# Review of a nanobody against a DUF721 domain-containing protein

Target, a DUF721 domain-containing protein (possibly a single domain of it) from unclassified Candidatus Latescibacteria: MRESKGHPSSISELLRELISDLGIEKRLAETRVCQIWKEVVGEGLSRETAVVSIKRGRLFVKVRTPSWRNELTFLRSQIISKLNRRVGKKVVREIVFL

Starting nanobody: QVQLVESGGGLVQAGGSLRLSCTASGRTFSDLSMAWFRQAPGKERDRVSAITINGAYTWYHDSVKGRFTISRDNAKNTVYLQMNSLKPEDTAVYYCAASKAVLIDTPADAAYWGQGTQVTVSS

The site is almost entirely helical, spanning target residues E39 to R47 and W68 to R86. The nanobody's CDR2 lies along the second stretch, while CDR3 reaches both. Numbering is sequential along each chain and follows no antibody scheme.

All structures and binding effects here are computed, not measured, and may be mistaken. Each design mutates the template, meaning the best nanobody so far, and is compared with it.

## D105T

In CDR3, D105 rests against target G44. With threonine here, predicted binding is greatly improved, and the design becomes the template. T105 contacts target L45 and W68, a hydrophobic patch that probably suits its methyl group better than a charged carboxylate.

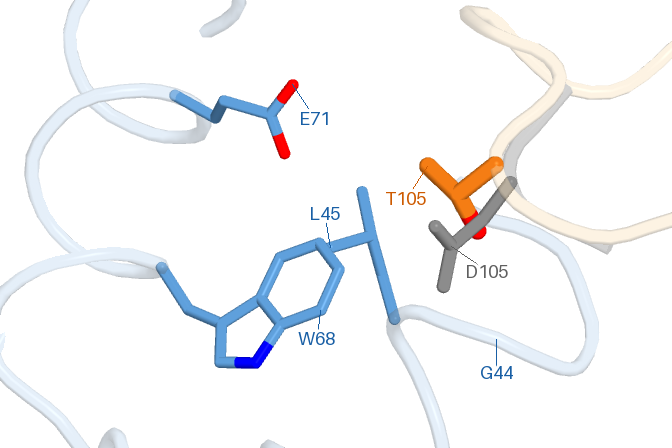
D105T with target G44, L45, W68 and E71, showing the old side chain in gray, the new in orange and the target in blue. In every panel, a dashed line is a polar contact in that particular model; the text follows the consensus of the predictions, so the two can differ.

## N54Q/A101M/V102F

N54 in CDR2 hydrogen-bonds to target Q78, and A101 in CDR3 grazes target E39 to G42. V102 shares a backbone hydrogen bond with target V40 and nestles against Q78, I79 and K82. The calculation strongly disfavors the combination and finds no reliable binding arrangement. Three larger side chains may crowd the interface, but none can be blamed individually.

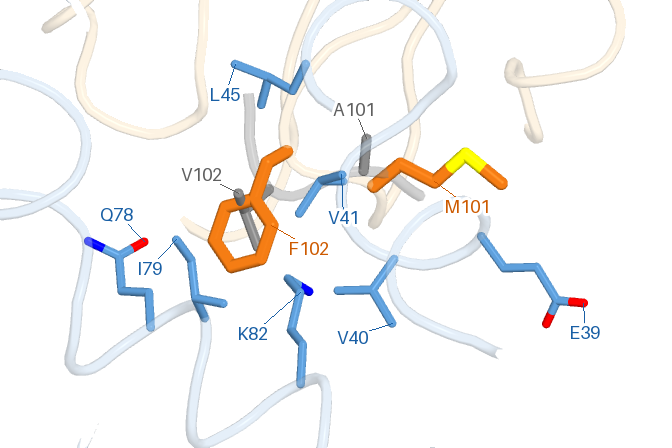
V102F and A101M near target V40, V41, Q78, I79 and K82.

## V102N

This design changes only V102, the valine lying against target Q78, I79 and K82. Predicted binding is sharply reduced, and the nanobody cannot be placed with confidence. Asparagine is close to valine in size, which suggests that this position needs a nonpolar side chain.

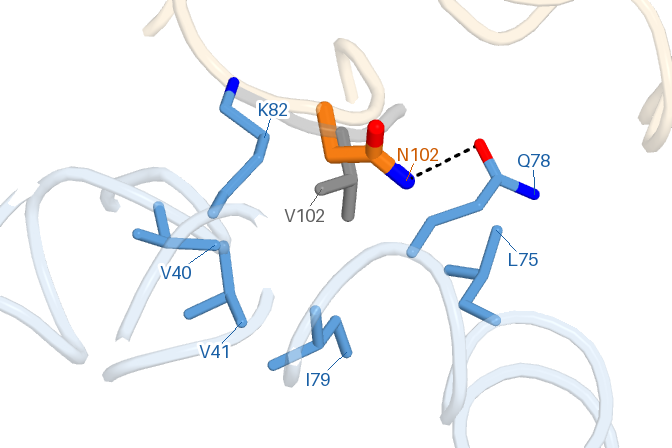
V102N among target V40, L75, Q78, I79 and K82.

## D31A

D31 in CDR1 forms a salt bridge with target R85. Alanine leaves predicted binding essentially unchanged, so the template stays. A31 has no persistent contact with the target. The bridge is probably worth little because it sits at the rim, where water competes for both charges.

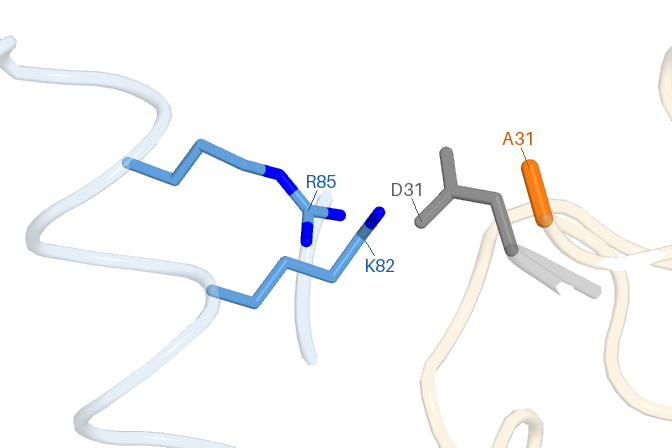
D31A beside target K82 and R85.

## I53T

I53 in CDR2 leans on target K82. The calculation neither favors nor disfavors threonine, and it is not kept. T53 only brushes target Q78, and binder N54 loses its packing against that residue, so these contacts appear dispensable.

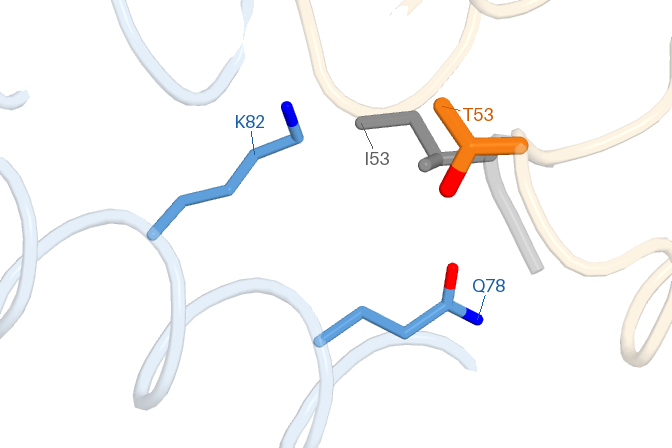
I53T with target Q78 and K82.

## L103R

The CDR3 leucine L103 sits against target L75. Arginine is heavily disfavored by the calculation, leaving no dependable model of the complex. A long, charged side chain is probably hard to accommodate on this hydrophobic surface.

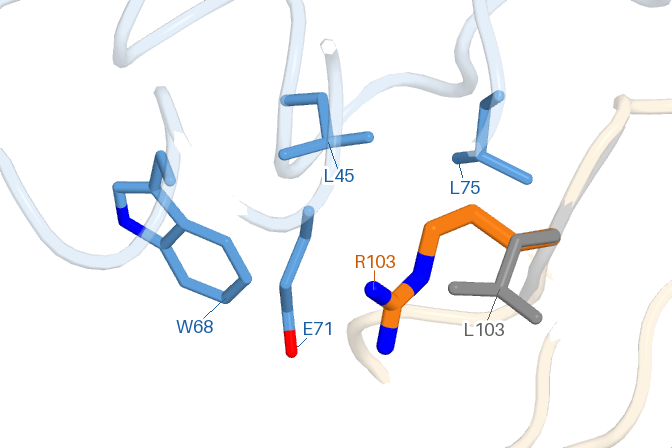
L103R with target L45, W68, E71 and L75.

## T106I

T106 in CDR3 makes only glancing contact with target G44. Isoleucine improves predicted binding and joins D105T in the template. I106 lies across target E43 and G44. Glycine leaves the helix surface open, and the larger aliphatic group plausibly covers it better.

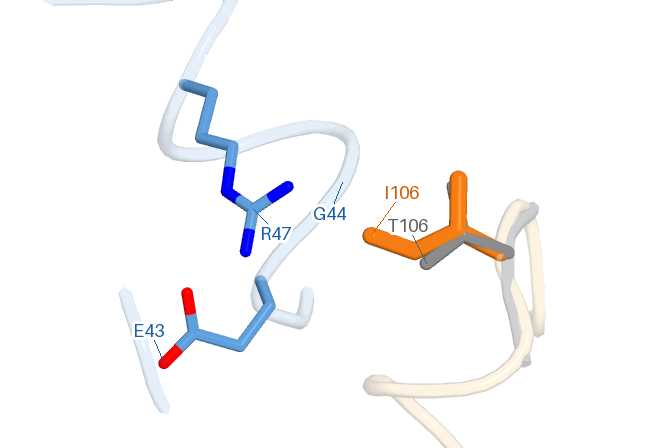
T106I next to target E43, G44 and R47.

## Y57G/A101H/D109I

Y57 in CDR2 hydrogen-bonds to target E71 and touches F74 and L75, while binder A101 skims target E39 to G42. D109 in CDR3 meets target G42 and hydrogen-bonds to the backbone of E43 and G44. Together the mutations greatly reduce predicted binding, and no trustworthy pose emerges. Losing two hydrogen-bonding side chains could explain this, although the histidine may also contribute.

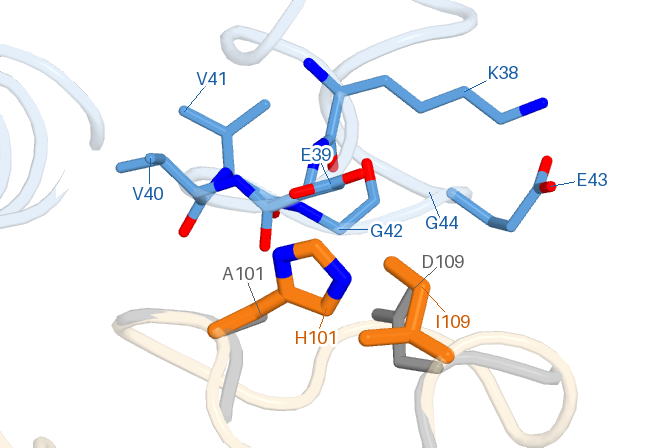
A101H and D109I, laid onto the template's pose, with target K38 to G44.

## K100E

K100 in CDR3 hydrogen-bonds through its backbone to target K82. Reversing the charge leaves predicted binding about the same, and the template keeps lysine. E100 retains that bond and adds a salt bridge with target R86, whose benefit may be offset by the cost of shedding water.

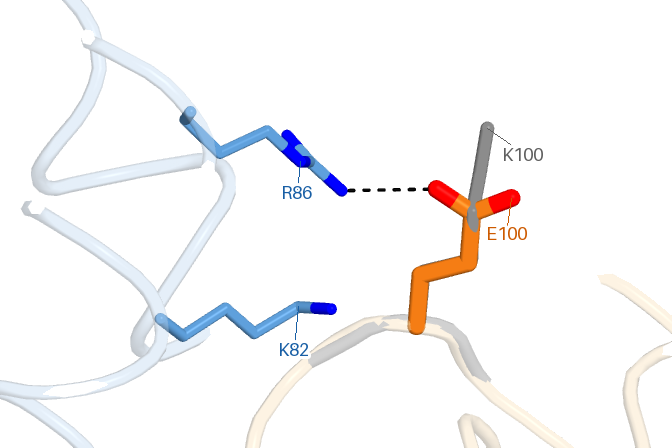
K100E with target K82 and R86.

## K100R

Here K100, with its backbone bond to target K82, becomes another basic residue. Predicted binding is effectively unchanged, as is the template. R100 makes the same bond, as expected of a contact that does not use the side chain.

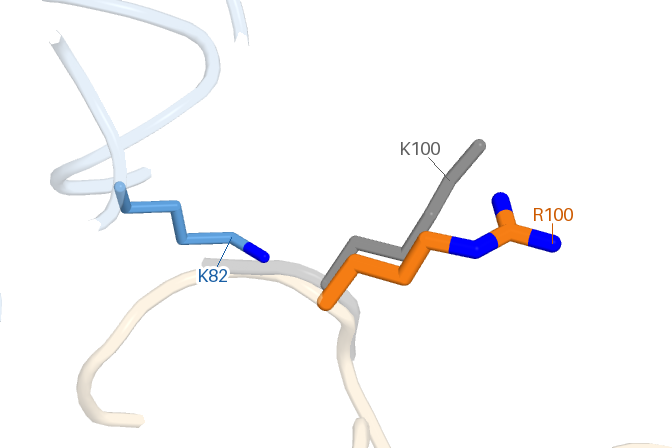
K100R beside target K82.

## I106S

I106 covers target E43 and G44 in the template. With serine, predicted binding is reduced. S106 scarcely reaches target G44 and R47, much like the earlier threonine at G44, supporting the idea that nonpolar coverage matters here.

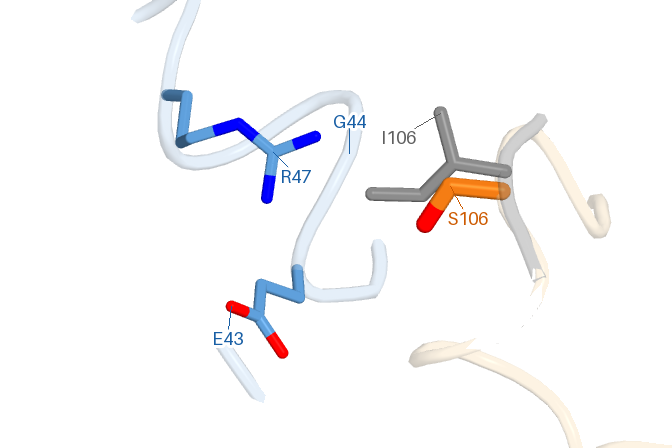
I106S with target E43, G44 and R47.

## A56S

A56 in CDR2 lies just within reach of target Q78. The calculation shows no real preference for serine, so alanine stays. S56 gains a hydrogen bond to Q78, which may simply replace one with water.

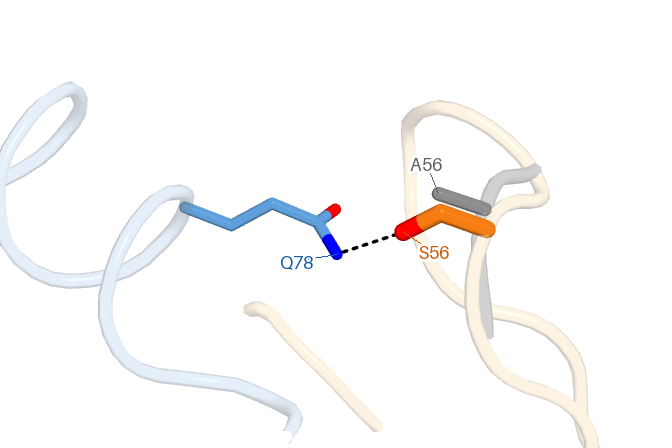
A56S next to target Q78.

## I106Y

An aromatic ring replaces the isoleucine lying over target E43 and G44. Predicted binding is greatly reduced. Y106 touches target G44 and W68 but gives up E43. That exchange alone does not explain so large an effect, though the ring may be too bulky for the loop to sit well.

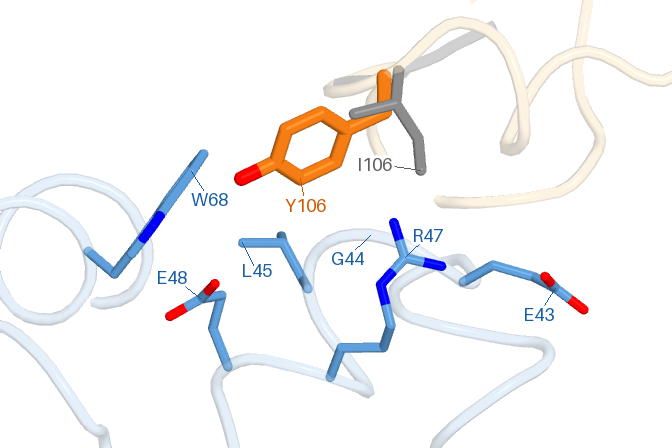
I106Y among target E43, G44, L45, R47 and W68.

## T105D

T105, which contacts target L45 and W68, reverts to the starting aspartate. The reversal is disfavored by the calculation. D105 reaches target G44 and W68 but not L45, again suggesting that a carboxylate suits this patch poorly.

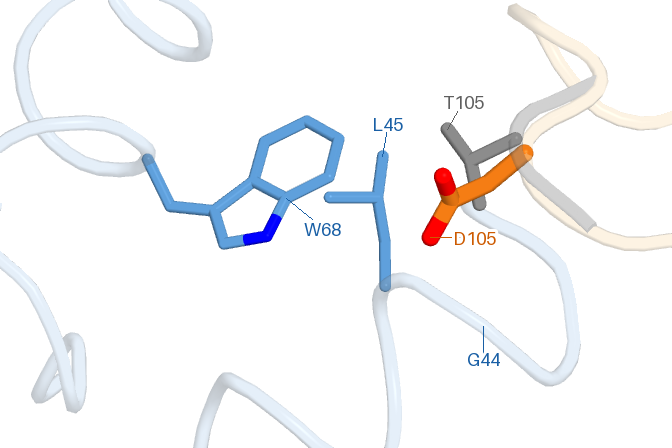
T105D with target G44, L45 and W68.

## I53Y

I53, resting on target K82, is enlarged to tyrosine. Predicted binding is about unchanged, and the mutation is not carried forward. Y53 contacts both target Q78 and K82, while binder N54 loses its hydrogen bond and packing with Q78. The gain and losses may cancel.

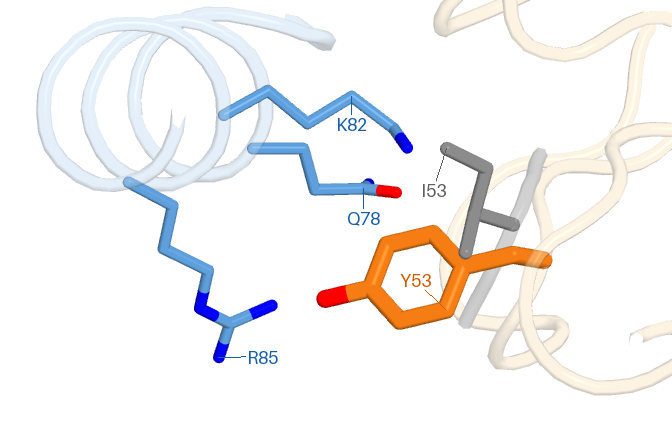
I53Y near target Q78, K82 and R85.

## T52N/I53S/K100E

T52 in CDR2 touches and hydrogen-bonds to target Q78. Binder I53 and K100 both meet target K82, the latter through its backbone. Predicted binding is improved, and all three mutations enter the template.

N52 and S53 each hydrogen-bond to target Q78, which binder N54 releases, and N52 also touches target L75. E100 keeps the backbone bond and pairs with target R86. Elsewhere, binder Y57, V102 and L103 gain packing against target E71, L75 and W68, respectively, suggesting that the loops settle more closely. K100E made no difference alone, so the gain probably involves the CDR2 changes, but no single mutation can be credited.

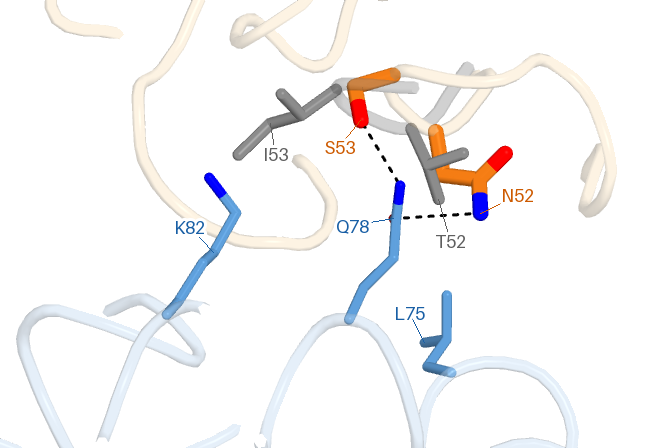
T52N and I53S with target L75, Q78 and K82.

## D109E

D109 sits against target G42 and hydrogen-bonds to the backbone of E43 and G44. Lengthening it to glutamate reduces predicted binding. E109 keeps these interactions and adds packing against target E43, so the contacts do not explain the loss. The longer side chain may pay more to hold the same geometry.

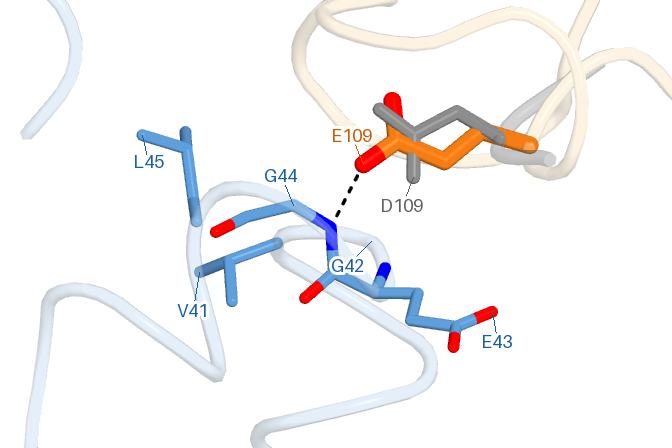
D109E alongside target V41 to L45.

## D109N

The same aspartate, bonded to the backbone of target E43 and G44, becomes its neutral amide. The calculation disfavors this change. N109 merely skirts target G42 to G44, and binder L103 loses its packing with target W68. Aspartate probably caps the start of the target helix, where free backbone NH groups attract a negative charge.

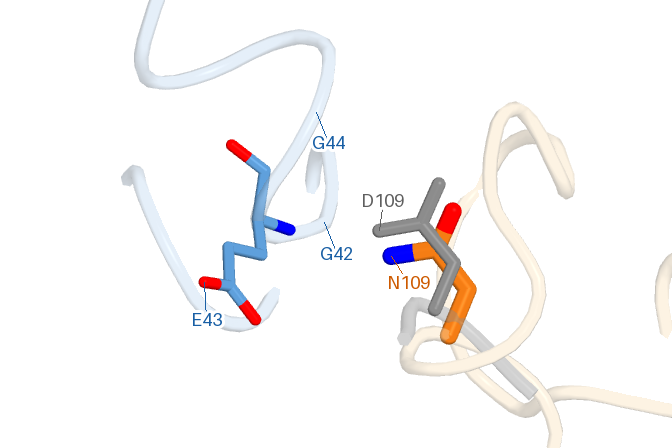
D109N with target G42, E43 and G44.

## Y57T

Y57 spreads across target E71, F74 and L75 and hydrogen-bonds to E71. Predicted binding is reduced with threonine. T57 retains only the L75 contact, and binder L103 no longer rests on target W68. The short side chain apparently cannot span the surface that the ring covers.

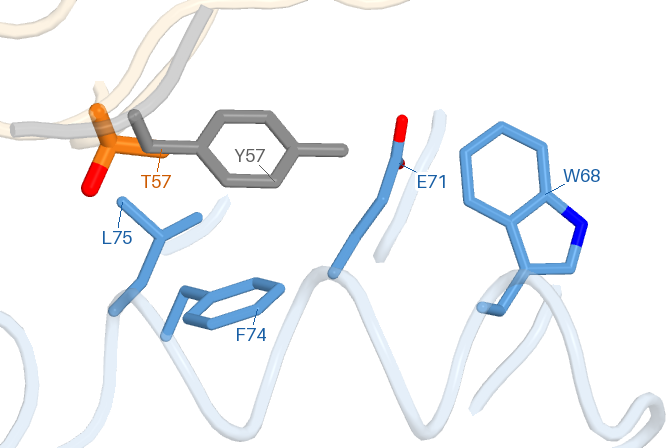
Y57T near target W68, E71, F74 and L75.

## D105T/T106I/T52N/I53S/K100E

The best design overall carries these five mutations: QVQLVESGGGLVQAGGSLRLSCTASGRTFSDLSMAWFRQAPGKERDRVSAINSNGAYTWYHDSVKGRFTISRDNAKNTVYLQMNSLKPEDTAVYYCAASEAVLITIPADAAYWGQGTQVTVSS

Its predicted binding is greatly improved over the starting nanobody, and its interface is modelled with confidence.

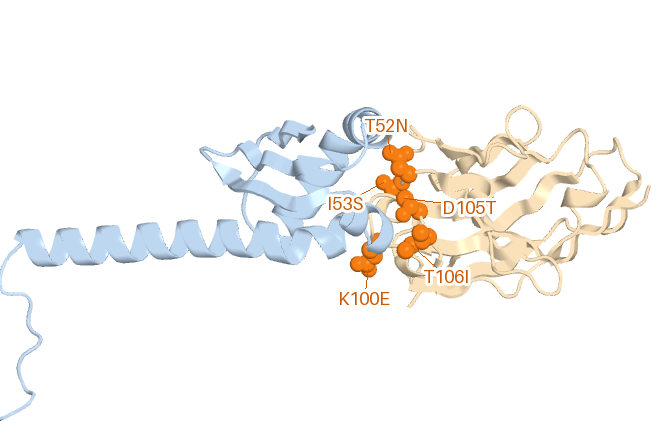
The final complex, with the target in pale blue, the binder in pale orange and the side chains that differ from the start as orange spheres.

## What this target wants from a binder

The predictions favor a CDR3 that presents modestly sized, uncharged side chains to the target's helices. Binder V102 lies against target L75, Q78, I79 and K82 while bonding to the V40 backbone. Leucine at binder position 103 and threonine at 105 cover the patch formed by target L45, W68 and L75, and isoleucine at 106 covers target E43 and G44. Binder position 109 favors aspartate, apparently for both its length and its charge.

In CDR2, the calculation favors tyrosine at 57, against target E71, F74 and L75. It also favors the small polar pair N52 and S53 around target Q78, tested only together with binder E100.

The changes to avoid, on these predictions, are asparagine at binder position 102, arginine at 103, aspartate at 105, and either a small polar residue or a bulky ring at 106. Single mutations at binder positions 31, 53, 56 and 100 make little difference, so an extra hydrogen bond or salt bridge there is not enough reason to expect stronger binding.